Substitutions in a nanobody against L-dopachrome isomerase

The target is L-dopachrome isomerase from Patellogastropoda: MVNVCAVLKTNVHEKSIQKDFLSKFSDFLVTLTGADLKNITLELYTDVTMMRAGTTAPMLNIDFVHNSPQIDQTSKYEYANKITQFICIHLHIPEDRLQQKVDDELHYINNSQTKIHRTNRTW

The starting nanobody, numbered sequentially along its chain, is: QVQLVESGGGSVQAGGSLRLSCAASGSTSRILQMGWFRQAPGKEREGVAALNTISGIPYYANSVKGRFTVSLDNAKNTVYLQMNSLKPEDTALYYCAAQGLEDFSSYGFGEYGYWGQGTQVTVSA

Co-folded model of the target and the binder:
Amino acid sequence: MVNVCAVLKTNVHEKSIQKDFLSKFSDFLVTLTGADLKNITLELYTDVTMMRAGTTAPMLNIDFVHNSPQIDQTSKYEYANKITQFICIHLHIPEDRLQQKVDDELHYINNSQTKIHRTNRTW
Amino acid sequence: QVQLVESGGGSVQAGGSLRLSCAASGSTSRILQMGWFRQAPGKEREGVAALNTISGIPYYANSVKGRFTVSLDNAKNTVYLQMNSLKPEDTALYYCAAQGLEDFSSYGFGEYGYWGQGTQVTVSA
Repeated sequence: MVNVCAVLKTNVHEKSIQKDFLSKFSDFLVTLTGADLKNITLELYTDVTMMRAGTTAPMLNIDFVHNSPQIDQTSKYEYANKITQFICIHLHIPEDRLQQKVDDELHYINNSQTKIHRTNRTW
Repeated sequence: QVQLVESGGGSVQAGGSLRLSCAASGSTSRILQMGWFRQAPGKEREGVAALNTISGIPYYANSVKGRFTVSLDNAKNTVYLQMNSLKPEDTALYYCAAQGLEDFSSYGFGEYGYWGQGTQVTVSA
């Protein structure tokens, strides 16, 4: 079962982001990865104090964590490119001011009341 | 900009097979999903089969599962639809379509921004 967690941190203001961005991004990730929508967790942090290359111009960092067997050390670059393009198009952030980390060590503890994300391996 | 060129339509008797091809050209790196839609006379256009251009994960309408197979040749940017066990109710104008990143709306058979001209498939009893 494919699980995806994406954490987006940006200095863009919340008011500048379309209200349906998270739902569109969720559907995009379903299409891209084949994960069921219920297995996608998104966190968006806006108004973050950030700098890159000496400037605070619009920028975004994304951590993309998954357990998809389709995303390996070779194919992860294609997935990362599509994710980058989607964000740049929909949030209007220049591609050279977006940074992405792709991590395949998602450990998921399923609690009926709470979902917990961990990057530590336990096998 | 993406241009789609379809081929492979024609007439066949029930129980027969046809293979449709659709070649994509232009700004193909922006394509996320490619697929096939069909429209029979007097009916609304419906999704038939689609797949993600990176993972190759296919998606099928219930009416064609087990009979149709969609596949992709990434090197040629060409999607195929193998149609087996054809029935008269499969008679329709078949369209190739592509969904780009900028016109993405939803998972599955959502809005597609690029369309071919269509190729006729006719299945006689």

All structures and binding effects described here are computed predictions, not measurements.

The first variant makes Ser29→Gln and Arg30→Tyr in the binder's CDR1. Ser29 has a backbone hydrogen bond with target Lys82, and Arg30 grazes target Gln85 and Ile89. Predicted binding holds about steady, so the starting design remains the baseline, the best design so far. Gln29 keeps the hydrogen bond, and Tyr30 rests against Gln85. A bond involving the backbone can survive a change of side chain, which may explain the tolerance.

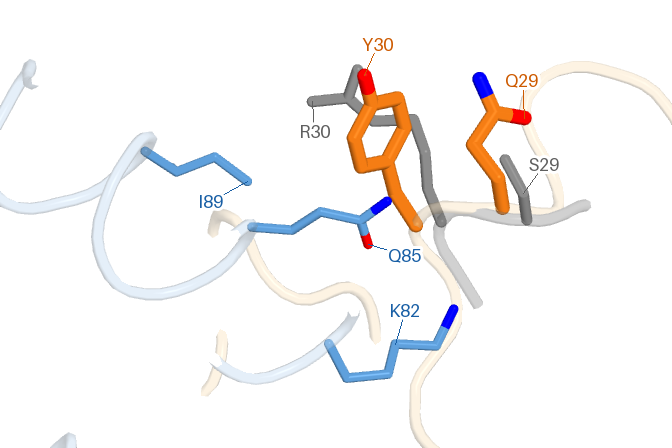
Ser29→Gln and Arg30→Tyr near target Lys82, Gln85 and Ile89, with old side chains gray, new ones orange and target residues blue. These views use one predicted model apiece and draw its polar contacts as dashes; the description keeps to bonds found in a majority of the models.

Leu101→Phe and Phe104→Trp enlarge two CDR3 side chains. Leu101 packs against target Phe28, Gln85 and Ile89 and has a backbone hydrogen bond with His90, while Phe104 lies against target Asp27, Phe28, Thr31 and Phe86. In prediction, this variant falls far short of the baseline. No reliable bound arrangement emerges. This largely hydrophobic patch may lack room for bigger rings, though either substitution could be responsible.

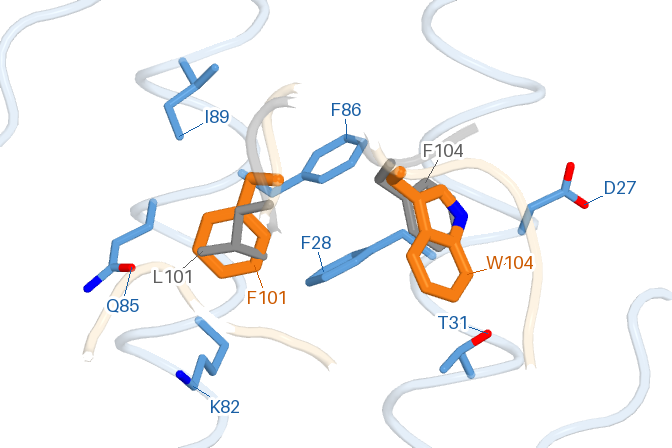
Leu101→Phe and Phe104→Trp with target Asp27, Phe28, Thr31, Lys82, Gln85, Phe86 and Ile89.

Next come Asn52→Leu in CDR2 and Tyr112→Phe in CDR3. Asn52 hydrogen-bonds to the backbone of target Thr31 and touches target Leu32; Tyr112 has no lasting contact. Together they raise predicted affinity, and both enter the baseline. Leu52 gives up the hydrogen bond but still meets target Leu32, and Phe112 stays off the target. Binder Ile31 gains a backbone hydrogen bond with target Lys82, which binder Ile54 stops touching. Leucine may suit its nonpolar neighbor better than an amide does, but its contribution cannot be separated from that of Phe112.

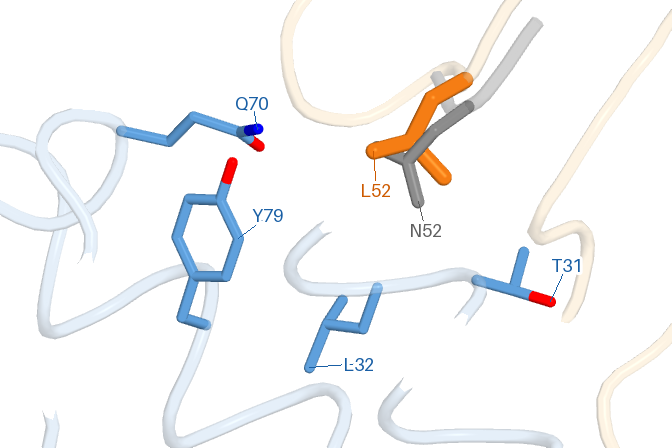
Asn52→Leu with target Thr31, Leu32, Gln70 and Tyr79.

Ser29→Tyr alone changes the CDR1 residue that has a backbone hydrogen bond with target Lys82. The computed outcome is a large loss against the baseline. The variant has no convincing placement on the target. Since glutamine was tolerated here, the likely difficulty is the bulk and stiffness of an aromatic ring.

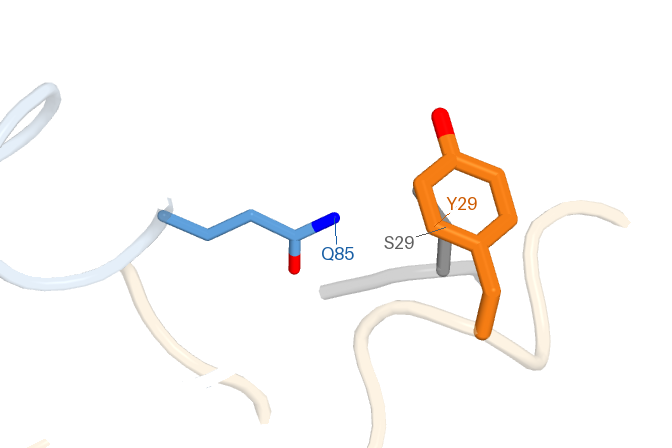
Ser29→Tyr beside target Gln85.

Binder Leu32→Asn is paired with Leu101→Phe. This CDR1 leucine sits against target Phe28 and Thr31, and Leu101 meets target Phe28, Gln85, Ile89 and His90. Modelled binding drops sharply. Again, no dependable complex is found. A polar amide is plausibly a poor partner for Phe28. Phe101 has now appeared in two large losses, which makes it suspect, although neither tests it alone.

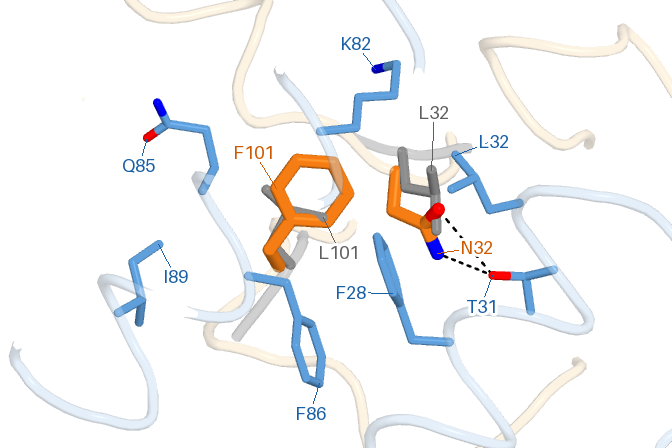
Binder Leu32→Asn and Leu101→Phe with target Phe28, Thr31, Leu32, Lys82, Gln85, Phe86 and Ile89.

In CDR2, Ser55→Asp and Ile57→Leu alter a serine that brushes target Gln70 and Tyr79 and an isoleucine that leans on Gln70. The variant's predicted binding parallels the baseline, and neither substitution is kept. Asp55 only skims Tyr79, and Leu57 makes no consistent contact. The contact with Gln70 therefore seems to contribute little.

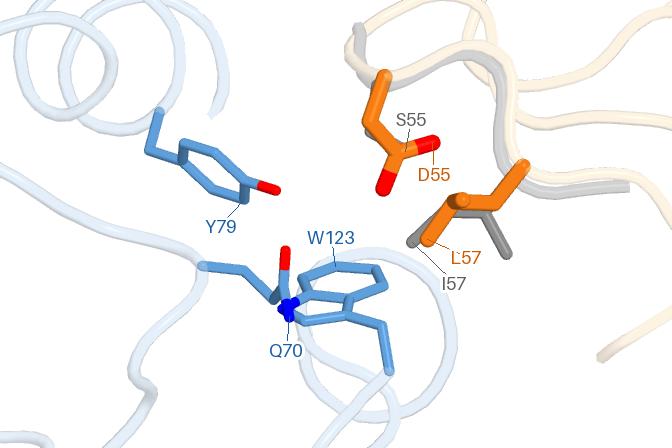
Ser55→Asp and Ile57→Leu with target Gln70, Tyr79 and Trp123.

Phe104→Met and Ser105→Gly act on CDR3, where Phe104 covers target Asp27, Phe28, Thr31 and Phe86 and Ser105 just reaches target Lys24. The pair lowers predicted affinity. Met104 lies against Lys24 and Asp27, and Gly105 lightly touches Asp27 and Thr31. Losing the ring's contacts with two target phenylalanines is a likely cost, though glycine may also loosen the loop.

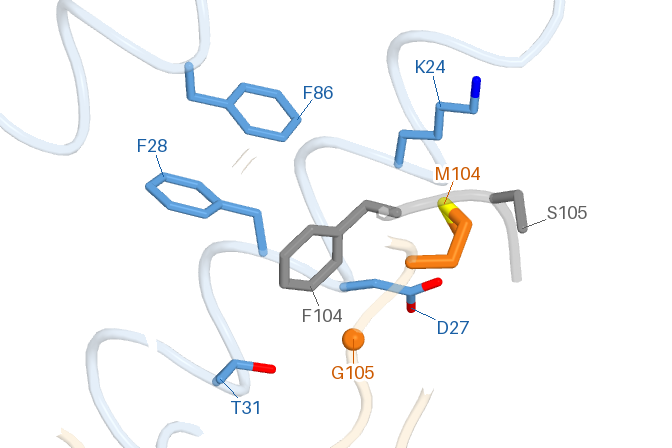
Phe104→Met and Ser105→Gly with target Lys24, Asp27, Phe28, Thr31 and Phe86.

Another variant combines Ile54→Leu in CDR2 with Tyr107→Phe in CDR3. Ile54 packs against target Glu78 and Tyr79, and Tyr107 grazes target Asp27. Relative to the baseline, the computed result is a loss. Leu54 adds target Leu32, Phe107 meets target Val30 and Thr31, and binder Leu101 reaches target Phe86. Meanwhile, binder Arg30, Ile31 and Leu52 lose their respective contacts with target Ile89, Lys82 and Leu32. These exchanges do not clearly explain the decline.

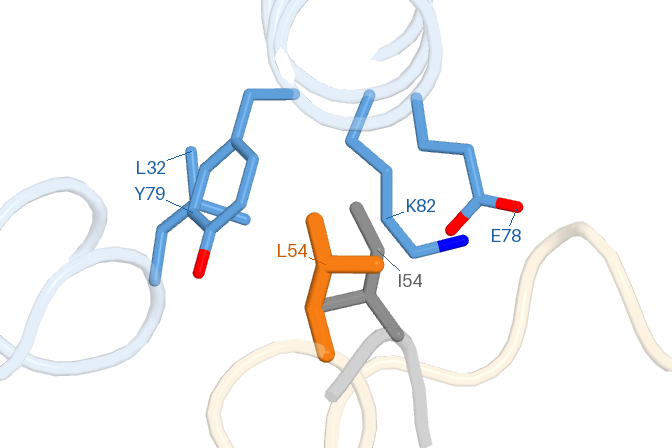
Ile54→Leu with target Leu32, Glu78, Tyr79 and Lys82.

Ile54→Val and Pro58→Thr both lie in CDR2. Ile54 contacts target Glu78 and Tyr79, whereas Pro58 has no regular partner. Predicted binding rises, and this variant becomes the baseline. Val54 keeps both contacts and adds target Leu32 and Lys82; Thr58 remains off the target. Binder Leu32, Leu101 and Phe109 pick up target Lys82, Phe86 and Val30, respectively. The three contacts lost in the previous variant vanish here too, so they probably do not account for that decline. Compact, beta-branched valine may seat the loop more snugly, or removing proline may let it adjust.

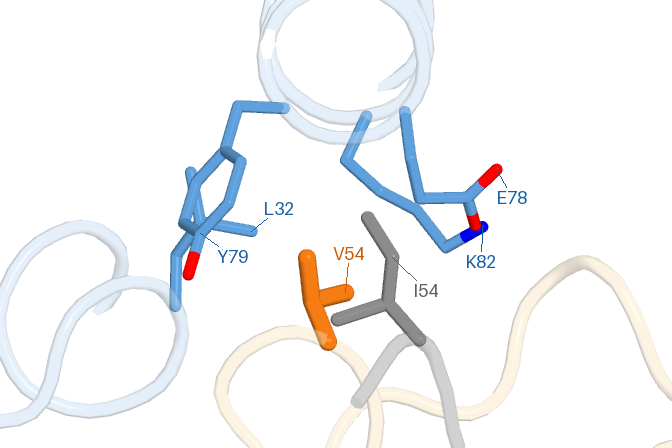
Ile54→Val with target Leu32, Glu78, Tyr79 and Lys82.

Val54→Tyr comes with Gly108→His in CDR3. Val54 nestles against target Leu32, Glu78, Tyr79 and Lys82, and Gly108 brushes target Asp27. This variant is predicted to bind far less well than the baseline. The nanobody shifts on the target, leaving Tyr54 against Gln70 and His108 without a stable partner. Binder Leu32 loses target Lys82, and binder Phe109 loses target Val30. Tyrosine is probably too large for the valine's niche, though histidine may share the blame.

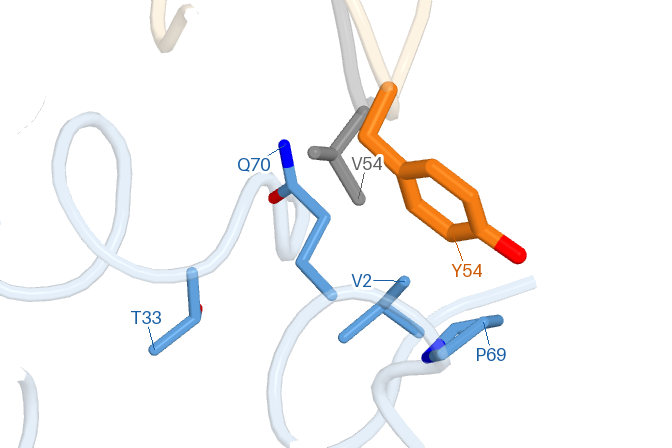
Val54→Tyr, with the old binder laid onto the new pose, and target Val2, Thr33, Pro69 and Gln70.

Gly108→Ser alone adds a small side chain where the binder just reaches target Asp27. It leaves predicted affinity about unchanged and is not carried forward. Ser108 has no persistent contact, and binder Phe109 leaves target Val30. Neither glycine itself nor that Val30 contact appears essential.

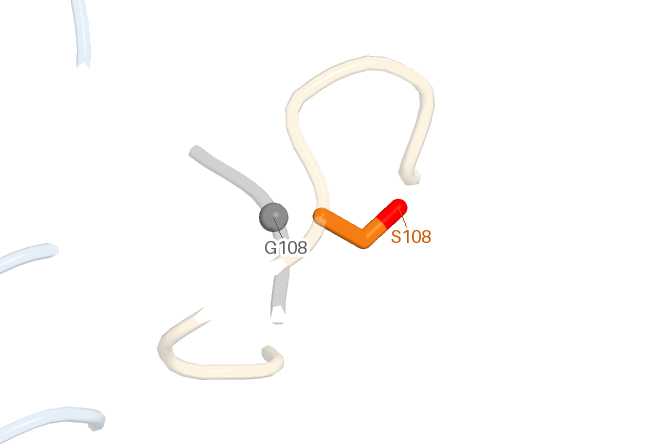
Gly108→Ser, with no target residue close enough to be drawn.

Leu52→Asn restores the original CDR2 residue, alongside Gly108→Pro. In the current baseline, Leu52 rests on target Thr31 and Gly108 skims target Asp27. The modelled outcome is a large loss. Asn52 recovers its hydrogen bond to the Thr31 backbone, and Pro108 has no firm contact. Binder Arg30 gains target Ile89, and binder Ile31 and Leu101 gain target Lys82, but binder Leu32, Phe104 and Phe109 lose target Lys82, Lys24 and Val30, respectively. Proline may force a backbone shape that glycine and serine avoid, and the reversion may undo an earlier benefit.

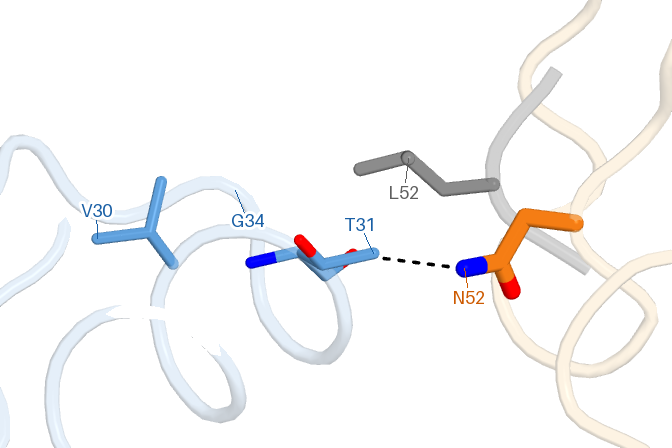
Leu52→Asn with target Val30, Thr31 and Gly34.

Ser105→Leu and Phe109→Arg change two CDR3 residues. Ser105 lightly touches target Lys24 and Asp27, and Phe109 lies against Asp27 and Val30. Binding falls steeply, according to the prediction. No trustworthy complex results, so the reason is uncertain. Leucine may crowd the neighboring helix, or charged arginine may disturb the loop's packing.

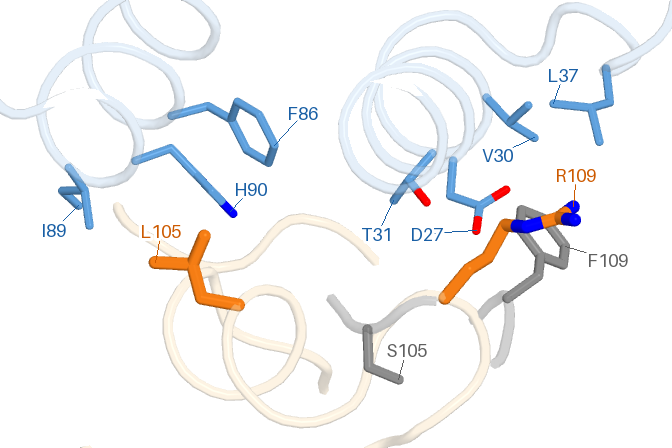
Ser105→Leu and Phe109→Arg with target Asp27, Val30, Thr31, Leu37, Phe86, Ile89 and His90.

Ser29→Thr and Phe109→Leu revisit the binder's backbone hydrogen bond with target Lys82 and its contact with target Asp27 and Val30. The variant roughly matches the baseline in predicted binding, and the baseline stays. Thr29 preserves the bond, while Leu109 has no sustained contact. The ring at 109 thus looks dispensable, suggesting that its removal alone does not explain the preceding loss.

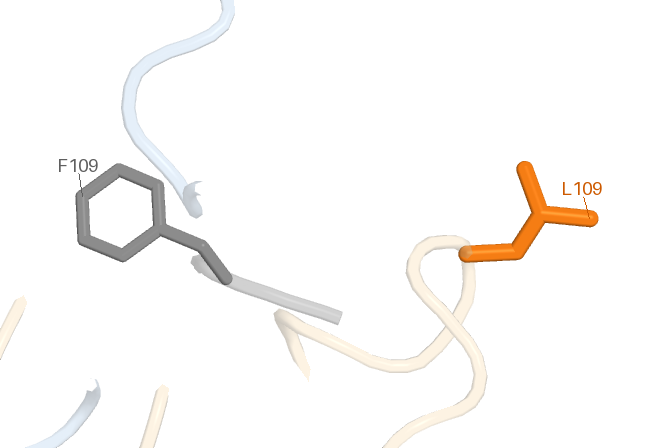
Phe109→Leu, with the old binder laid onto the new pose and no target residue close enough to be drawn.

Ile57→Thr alters a CDR2 residue that grazes target Thr33, Gly34 and Gln70. It raises predicted affinity and joins the baseline. Thr57 itself only brushes Thr33 and Gly34, but binder Ala50 and Tyr59 now pack against target Trp123, and binder Ser55 against Thr33. The gain belongs to this single substitution and is probably indirect: a smaller, more polar side chain may let its neighbors approach, which the similarly sized leucine tried earlier would not offer.

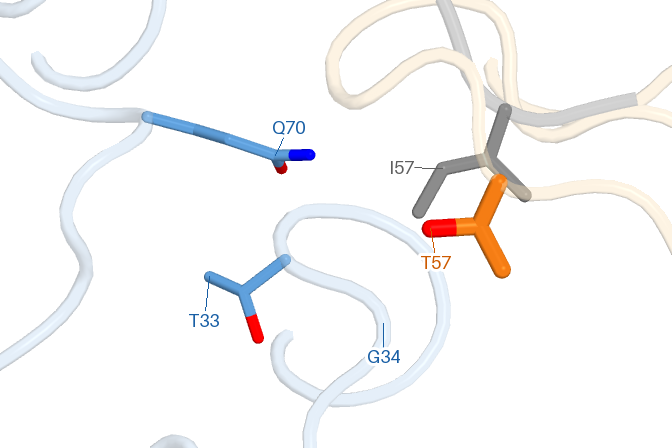
Ile57→Thr with target Thr33, Gly34 and Gln70.

Binder Leu32→Met is combined with Glu111→Asp in CDR3. The leucine contacts target Phe28 and Lys82, and Glu111 has no lasting partner. Against the baseline, the computed outcome is a large loss. Met32 keeps both contacts and adds target Thr31 and Leu32, while Asp111 stays off the target. Binder Gln33 and Tyr107 gain target Thr31 and Val30, respectively, but both Trp123 contacts disappear, as does that of binder Phe104 with target Lys24. The longer methionine may nudge the binder out of place, although an effect of Asp111 on the loop cannot be excluded.

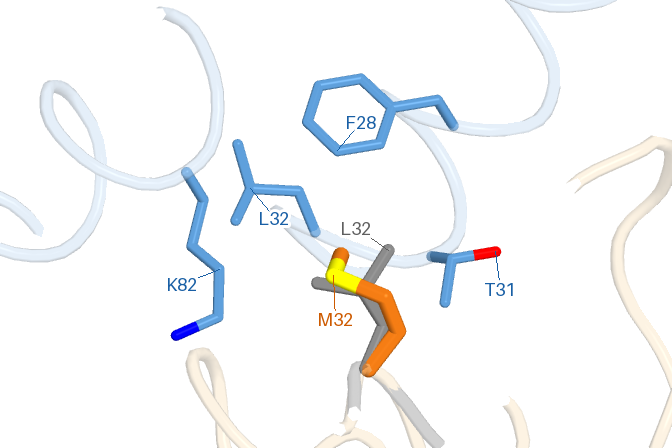
Binder Leu32→Met with target Phe28, Thr31, Leu32 and Lys82.

The best design overall carries Asn52→Leu, Ile54→Val, Ile57→Thr, Pro58→Thr and Tyr112→Phe. It is predicted to bind far better than the starting nanobody, with moderate confidence in the modelled interface.

Its sequence is: QVQLVESGGGSVQAGGSLRLSCAASGSTSRILQMGWFRQAPGKEREGVAALLTVSGTTYYANSVKGRFTVSLDNAKNTVYLQMNSLKPEDTALYYCAAQGLEDFSSYGFGEFGYWGQGTQVTVSA

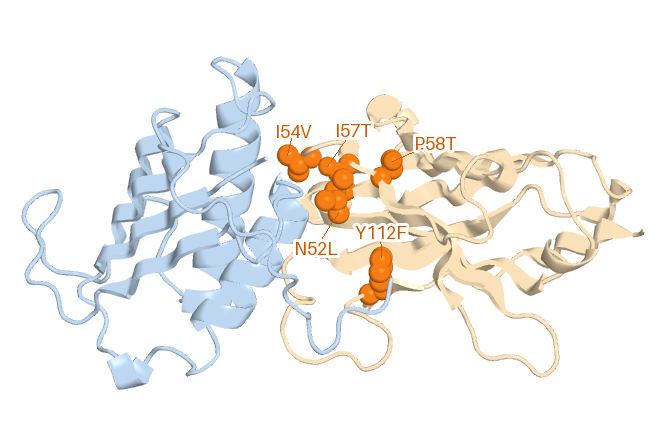
The whole final complex, with the target pale blue, the binder pale orange and side chains that differ from the start as orange spheres.

The predictions favor a binder that covers the target's helical patch around Phe28, Phe86 and Ile89 with hydrophobic side chains of the right size: leucine at binder positions 32 and 101 and phenylalanine at 104. They retain backbone hydrogen bonds from binder position 29 to target Lys82 and from 101 to His90. In CDR2, they favor leucine at 52 against target Thr31, compact valine at 54 against target Leu32, Glu78, Tyr79 and Lys82, and threonine at 57, with binder Ala50 and Tyr59 reaching target Trp123. Of these choices, only threonine at 57 is shown to help on its own.

The clearest substitution to avoid is tyrosine at binder position 29, where serine, glutamine and threonine are tolerated. Paired substitutions also caution against bulkier rings at 54, 101 and 104, asparagine or methionine at 32, methionine at 104, histidine or proline at 108, and leucine at 105 with arginine at 109. In these models, the target rewards a close fit more reliably than added bulk.